Student: The target is the ribonuclease VapC from Cyanophyceae: MKALFDTNILVSAMIEAHPNHAISLPWIQRVRNKSISGYISTHSIAELYAVITRLPLPKPLSTQQVHDIIINNLESFHTVDLESADYLQVLKNVTHLNITGGGIYDAIIAQTAIKANVDILLTFNSKHFIRLGKHIAQLVKDPSVWKDIN

The starting design is an 85-residue minibinder: SEEEEEERLKRRARRVILEKLRALADAYSGSGANVFESFAEALVKAKNITLTRNDDEGTVRASVLNENGEVVLAMVLPEEELEQQ

The predicted pose of the binder on its target:
């Protein structure tokens, strides 16, 4: 099974203090033991750094600690590159759907899922992806309500 | 009483932290916003907050505890933010 991981799944899995850590941790462990093939967008690398460096953790992480957390977890994942043509396609899609603001970043993640031909898109943010179309909606799985893995 | 003042400061700290988490969520988009919103939801459900003063810096560290007494969220706030209504 090929699974694309949204940033909120990755952060919650990587950061023990995150309220959803217990839900997300088994999914990253399945990627590590190769029970599933894990995918991330190269866009998510930047988003991971931006989010994790701002978390209100009991013990703050240094920028070097954040770097190491991201790099160590990336070793288990396939990273999916997006070219300028992919971004221009995203721009057309969000314009057609009249999606504004940060909705474009969800569309980038959805475009990554299409490009990598994944079986599922793991996210806690289901509504944000369902609006992108039926073909994306069919991929979206929220691990807080879905357990199709033994 | 001293207990009433401490509870008032904890309620104020909760409001200030919640405002800051929501501002962070607004500054990020999509999946990043959801991360900060998850911490805000945890703060709303939390029963215990402890306040630790740093008089030298004029700050208060607000620590949010889960039901096991573990700190799951913390922020350092300027003292003046807790003393405003």

How does it sit on the target?

Tutor: Every structure and binding outcome here is a computed prediction, not a measurement. The binder's second helix runs across the site, with Ser31 hydrogen-bonding to target Asp6, Thr7 and Asn8, Val35 and Phe36 meeting target Val51, and Phe39 lying against target His18, Pro19 and Pro56. The first helix reaches target Ala50 and Arg54, and the loop between these helices passes target Gly102, Tyr105 and Asn125. The binder's strands meet the target loop bearing Pro56 and Pro58. This design is our first reference, and any variant that improves on the reference replaces it.

Student: What would you expect alanine 42 to glycine to do to binding, if anything?

Tutor: Probably nothing. Ala42, in the binder's second helix, rests on target Pro19. Glycine gives up that contact, and binder Phe39 loses target Pro56, yet the methyl group appears dispensable. The reference stays.

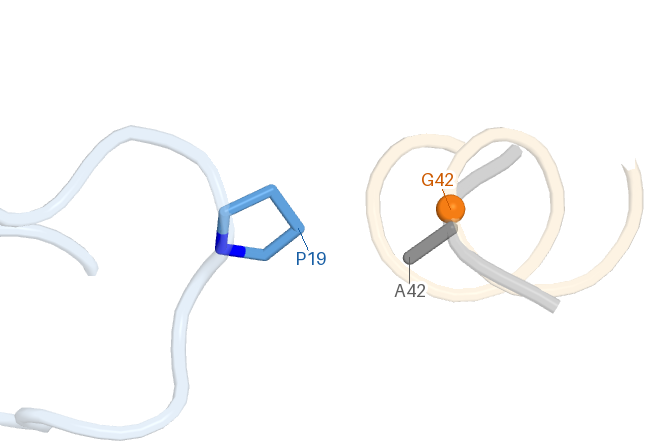
Alanine 42 to glycine near target Pro19, with the old side chain gray, the new one orange and target residues blue. Here and below, any dashes link polar atoms that lie close in one sampled model; the discussion ignores those that don't recur across predictions.

Student: Is glycine 30 to leucine an upgrade?

Tutor: No, a large predicted downgrade. Gly30, in the loop between the binder's helices, makes a backbone hydrogen bond to target Asn125. With leucine, the binder cannot be placed reliably. Perhaps the turn has no room for a side chain, or needs backbone angles that favor glycine.

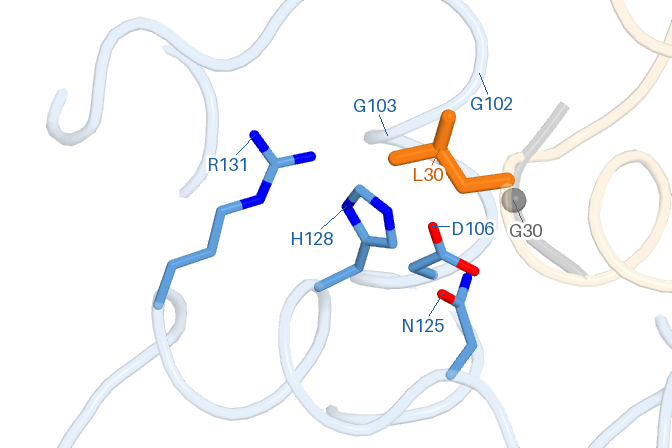
Glycine 30 to leucine, with target Gly102, Asp106, Asn125 and His128.

Student: For phenylalanine 39 to tyrosine, which way does binding move, if at all?

Tutor: Neither way in the prediction, so phenylalanine stays. Both rings reach from the second helix to target His18, Pro19 and Pro56, and the added hydroxyl finds no hydrogen-bond partner on the target.

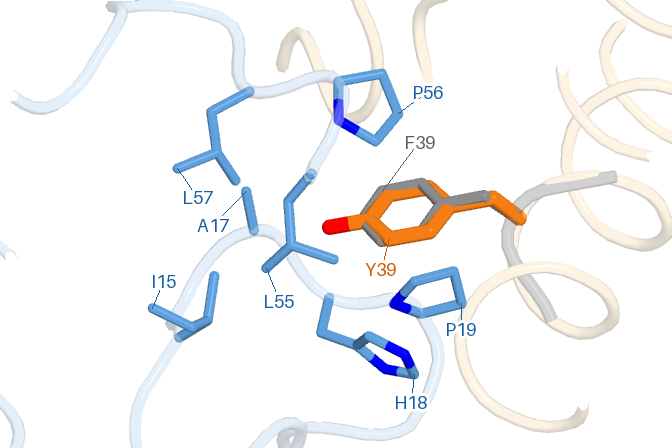
Phenylalanine 39 to tyrosine, with target His18, Pro19 and Pro56.

Student: How does leucine 21 to aspartate look for binding?

Tutor: Very poor; predicted binding deteriorates sharply. Leu21, in the binder's first helix, only grazes target Pro56, yet the variant has no dependable binding arrangement. So faint a contact hardly explains this; a charge may disrupt the binder's own hydrophobic packing.

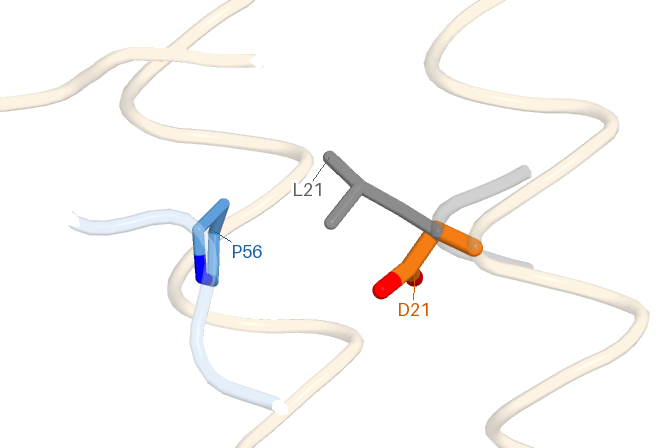
Leucine 21 to aspartate, with target Pro56.

Student: What should I expect from serine 29 to glycine?

Tutor: Probably stronger binding, and this variant becomes the reference. In the binder's loop, Ser29 lies against target Gly102 and Tyr105, whereas glycine just brushes target Glu47 and Gly102. Elsewhere, binder Leu21 settles against target Pro56 as binder Met75 leaves it. A more flexible turn may let the binder seat itself better.

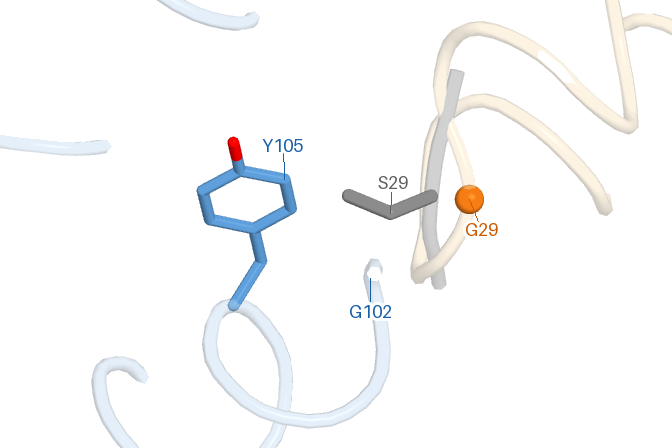
Serine 29 to glycine, with target Gly102 and Tyr105.

Student: Is serine 31 to leucine an upgrade?

Tutor: No, a severe downgrade in the model. At the start of the second helix, Ser31 hydrogen-bonds to target Asp6 and Asn8 and to the backbone of target Thr7 and Asn8. Leucine leaves no convincing complex, plausibly because it forces nonpolar bulk into a polar niche suited to a small hydroxyl.

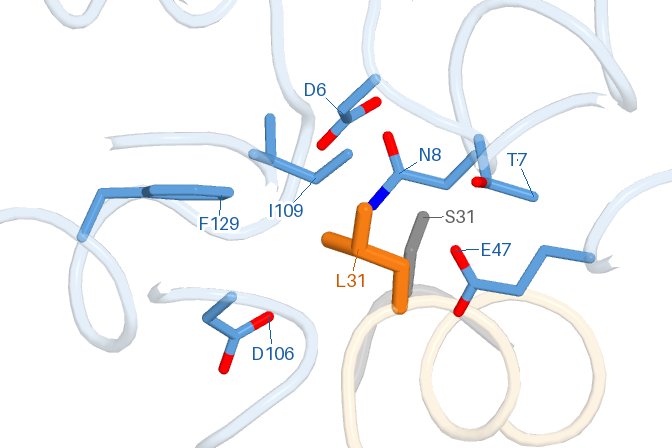
Serine 31 to leucine, with target Asp6, Thr7, Asn8 and Glu47.

Student: For asparagine 34 to histidine, what is the direction of any change?

Tutor: Downward: predicted binding weakens. Asn34, on the binder's second helix, hydrogen-bonds to target Asn8. Histidine touches target Asn8, Phe124 and Asn125 but lacks that bond, and binder Phe39 loses target Ala17. Broader contact apparently does not repay those losses.

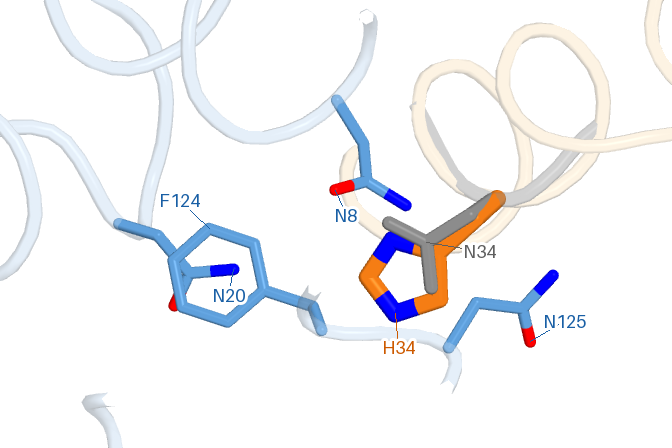
Asparagine 34 to histidine, with target Asn8, Phe124 and Asn125.

Student: How does phenylalanine 39 to valine look?

Tutor: Poor; modelled binding deteriorates. In this reference, the ring spans two target loops, touching Ala17, His18 and Pro19 in one and Leu55 and Pro56 in the other. Valine only skims them and seems too short to fill the space, although binder Met75 regains target Pro56.

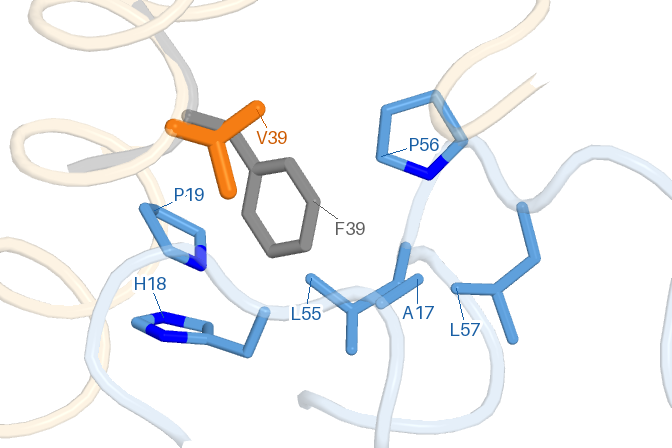
Phenylalanine 39 to valine, with target Ala17, His18, Pro19, Leu55 and Pro56.

Student: What would phenylalanine 39 to proline do to binding?

Tutor: Probably weaken it greatly. Proline meets target His18, Pro19 and Asn20 but abandons the other loop. Binder Ser31 trades its hold on target Thr7 for a backbone bond to target Asn8, and binder Met75 replaces Leu21 against target Pro56. Besides removing the aromatic ring, proline may distort the helix.

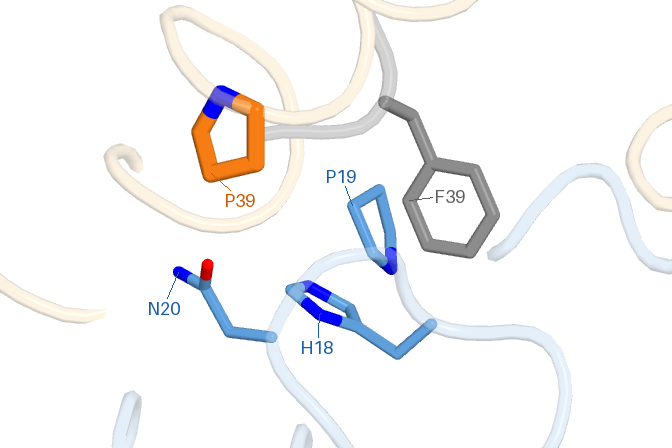
Phenylalanine 39 to proline, with the old binder laid onto the new pose beside target His18, Pro19 and Asn20.

Student: Is valine 64 to alanine an upgrade?

Tutor: Yes, a predicted upgrade, and it joins Gly29 in the reference. Neither residue at this position in the second strand keeps contact with the target, but binder Phe39 now also reaches target Leu57. The effect looks indirect, perhaps through repacking within the binder.

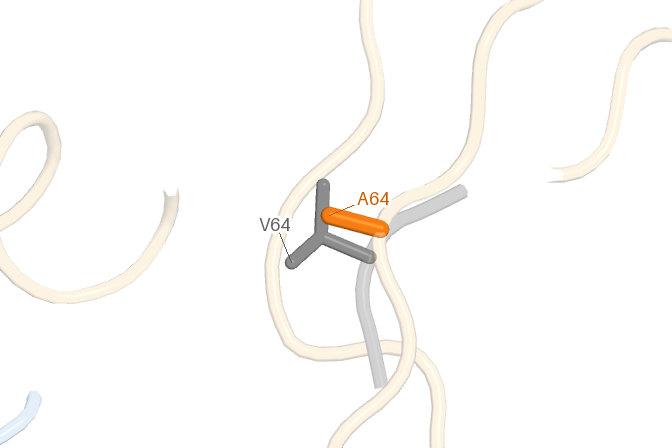
Valine 64 to alanine, with no target residue near enough to draw.

Student: Which way, if any, does alanine 42 to leucine move binding?

Tutor: Upward: computed binding improves, and Leu42 enters the reference. Alanine by now only grazes target Pro19, and leucine touches target Ala17 just as lightly. Binder Asn34 gains packing and a hydrogen bond with target Asn125, while binder Phe39 loses target Pro19. The benefit may come from a small shift of the helix.

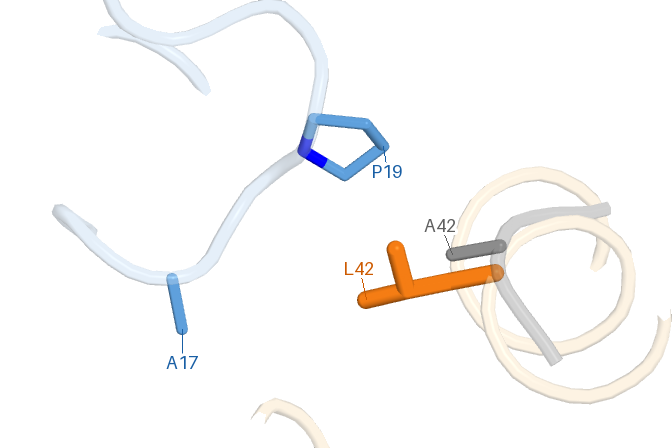
Alanine 42 to leucine, with target Ala17 and Pro19.

Student: How does tyrosine 28 to phenylalanine look?

Tutor: Unremarkable, with predicted binding unchanged, so tyrosine stays. Tyr28, in the binder's first helix, rests on target Ala50 and hydrogen-bonds to its backbone. Phenylalanine cannot make that bond but lies against target Ala50 and Val51, while binder Asn34 loses target Asn125. The added nonpolar contact may offset the losses.

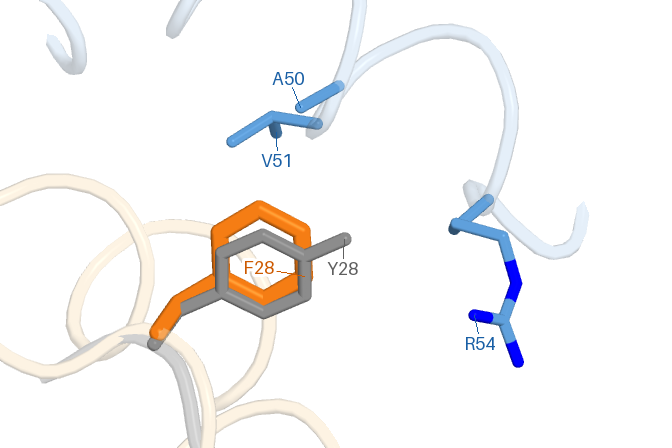
Tyrosine 28 to phenylalanine, with target Ala50, Val51 and Arg54.

Student: What do you expect serine 38 to aspartate to do?

Tutor: Probably weaken binding. Ser38, on the binder's second helix, sits against target Pro19. Aspartate keeps that contact and adds packing and a hydrogen bond with target His18, but binder Gly30 loses its bond to target Asn125, and binder Asn34 slips off target Asn8. Accommodating the charge may cost more than the new bond returns.

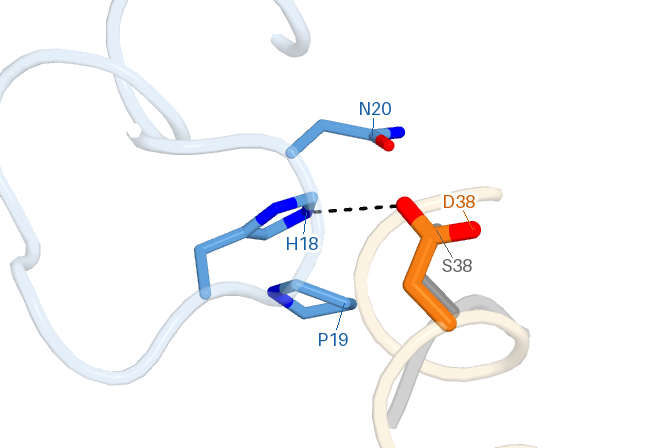
Serine 38 to aspartate, with target His18, Pro19 and Asn20.

Student: Is glycine 30 to glutamine an upgrade?

Tutor: No, a large computed downgrade. The backbone bond to target Asn125 survives, and glutamine adds contacts with target Asp106 and His128, while binder Phe39 loses target Ala17. These contacts do not explain such a drop. Together with leucine here, it suggests the turn needs glycine's size or flexibility.

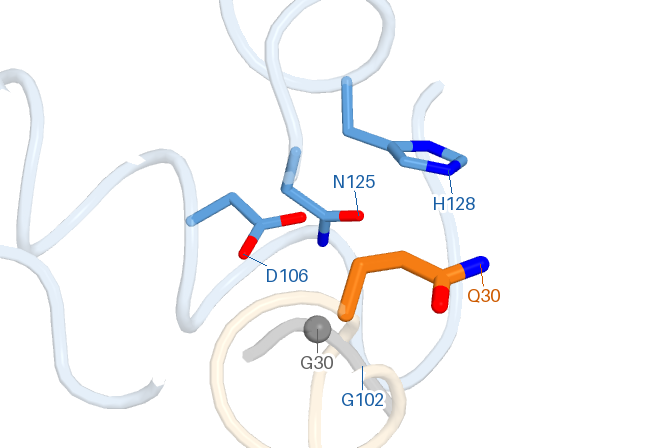
Glycine 30 to glutamine, with target Gly102, Asp106, Asn125 and His128.

Student: For valine 72 to isoleucine, does binding go up or down?

Tutor: Neither, by the prediction, and valine stays. From the binder's third strand, valine brushes target Pro58. Isoleucine also grazes target Ala17, apparently too lightly to matter.

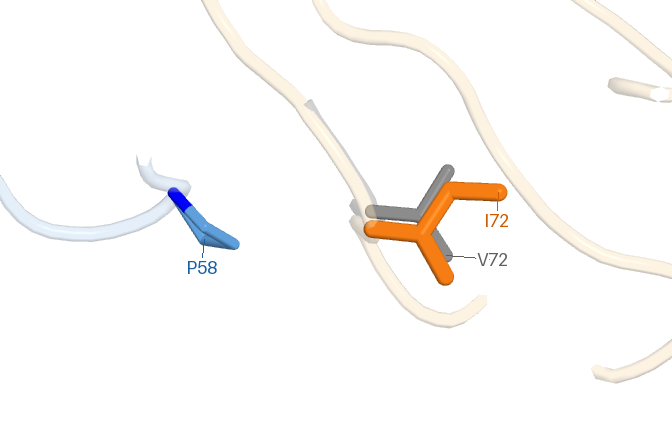
Valine 72 to isoleucine, with target Pro58.

Student: How does glycine 32 to alanine look?

Tutor: Unremarkable: modelled binding is about the same, so glycine remains. Early in the second helix, glycine skims target Glu47 and Val51, whereas alanine sits more firmly on that glutamate. Binder Asn34 switches its hydrogen bond from target Asn125 to Asn8, and binder Tyr28 loses its bond to target Ala50. The changes seem to cancel.

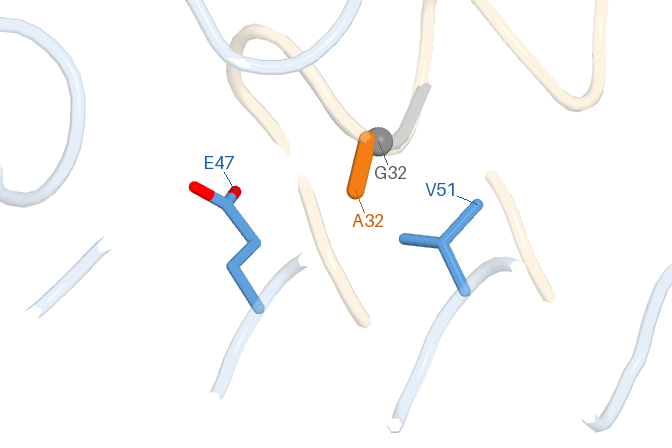
Glycine 32 to alanine, with target Glu47 and Val51.

Student: What would alanine 27 to glutamate do, if anything?

Tutor: Probably nothing, and the reference keeps alanine. Ala27, in the binder's first helix, has no lasting target contact, while glutamate forms a salt bridge with target Arg54. Such pairs often gain little when water can already satisfy both charges, which may apply here.

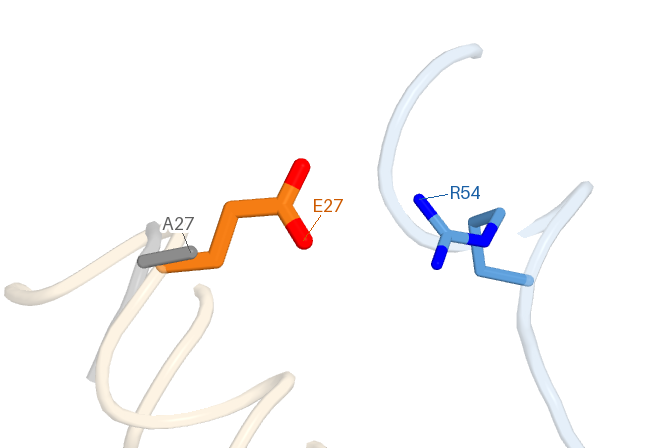
Alanine 27 to glutamate, with target Arg54.

Student: Is threonine 52 to isoleucine an upgrade?

Tutor: No, more of a sidegrade in the prediction, and it is not kept. Neither side chain engages the target from this position in the first strand, so its polarity seems unimportant to the interface.

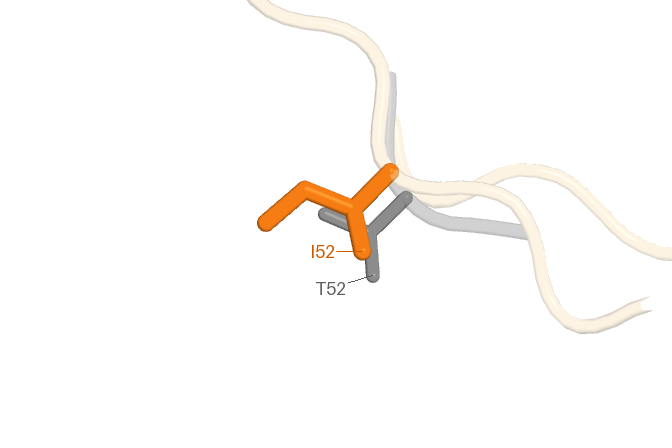
Threonine 52 to isoleucine, with no target residue near enough to draw.

Student: For phenylalanine 39 to methionine, what is the direction of any change?

Tutor: Steeply downward for predicted binding. Phenylalanine touches target Ala17, His18, Leu55, Pro56 and Leu57; methionine retains only His18 and Pro56. Binder Gly32 gains a backbone bond to target Glu47, binder Met75 meets target Pro56, and binder Asn34 moves its bond from target Asn125 to Asn8. None of this seems to make up for replacing a broad, rigid ring with a flexible chain.

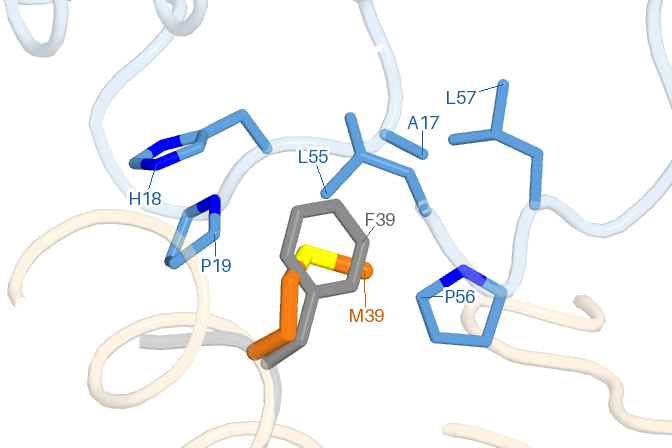
Phenylalanine 39 to methionine, with target Ala17, His18, Leu55, Pro56 and Leu57.

Student: Which design comes out best?

Tutor: The one with three mutations: serine 29 to glycine, valine 64 to alanine and alanine 42 to leucine. It is predicted to bind far better than the start, with a confidently modelled interface: SEEEEEERLKRRARRVILEKLRALADAYGGSGANVFESFAELLVKAKNITLTRNDDEGTVRASALNENGEVVLAMVLPEEELEQQ

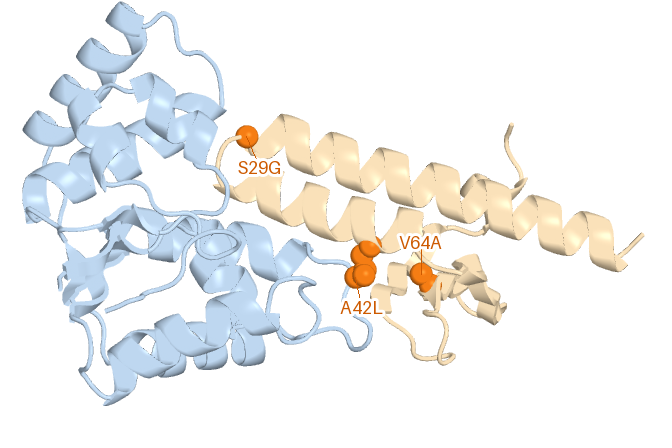
The whole final complex, with the target pale blue, the binder pale orange and side chains that differ from the start as orange spheres.

Student: So what does this target want from a binder?

Tutor: The predictions favor an aromatic ring at binder position 39, phenylalanine or tyrosine, bridging the target loops around His18 and Pro56. At the polar patch of target Asp6, Asn8 and Asn125, they favor glycine at binder position 30 and compact hydrogen-bonding side chains, Ser31 and Asn34. Binder Leu21 appears to need its hydrophobic character, while position 28 accepts either tyrosine or phenylalanine.

Other modelled contacts are untested by mutation. Binder Leu24, Val35 and Phe36 together cover target Val11, Val51, Arg54 and Leu55, while binder Arg61, Val71, Leu73 and Ala74 hold target Pro56 and Pro58 through packing and hydrogen bonds to their backbone.

Binder Gly29, Leu42 and Ala64 are favored despite little or no target contact, perhaps because they help other residues settle. An added polar contact is not enough in itself, as glutamate at 27 shows. The predictions argue against bulk at 30 or 31, histidine at 34, aspartate at 21 or 38, and giving up the aromatic ring at 39.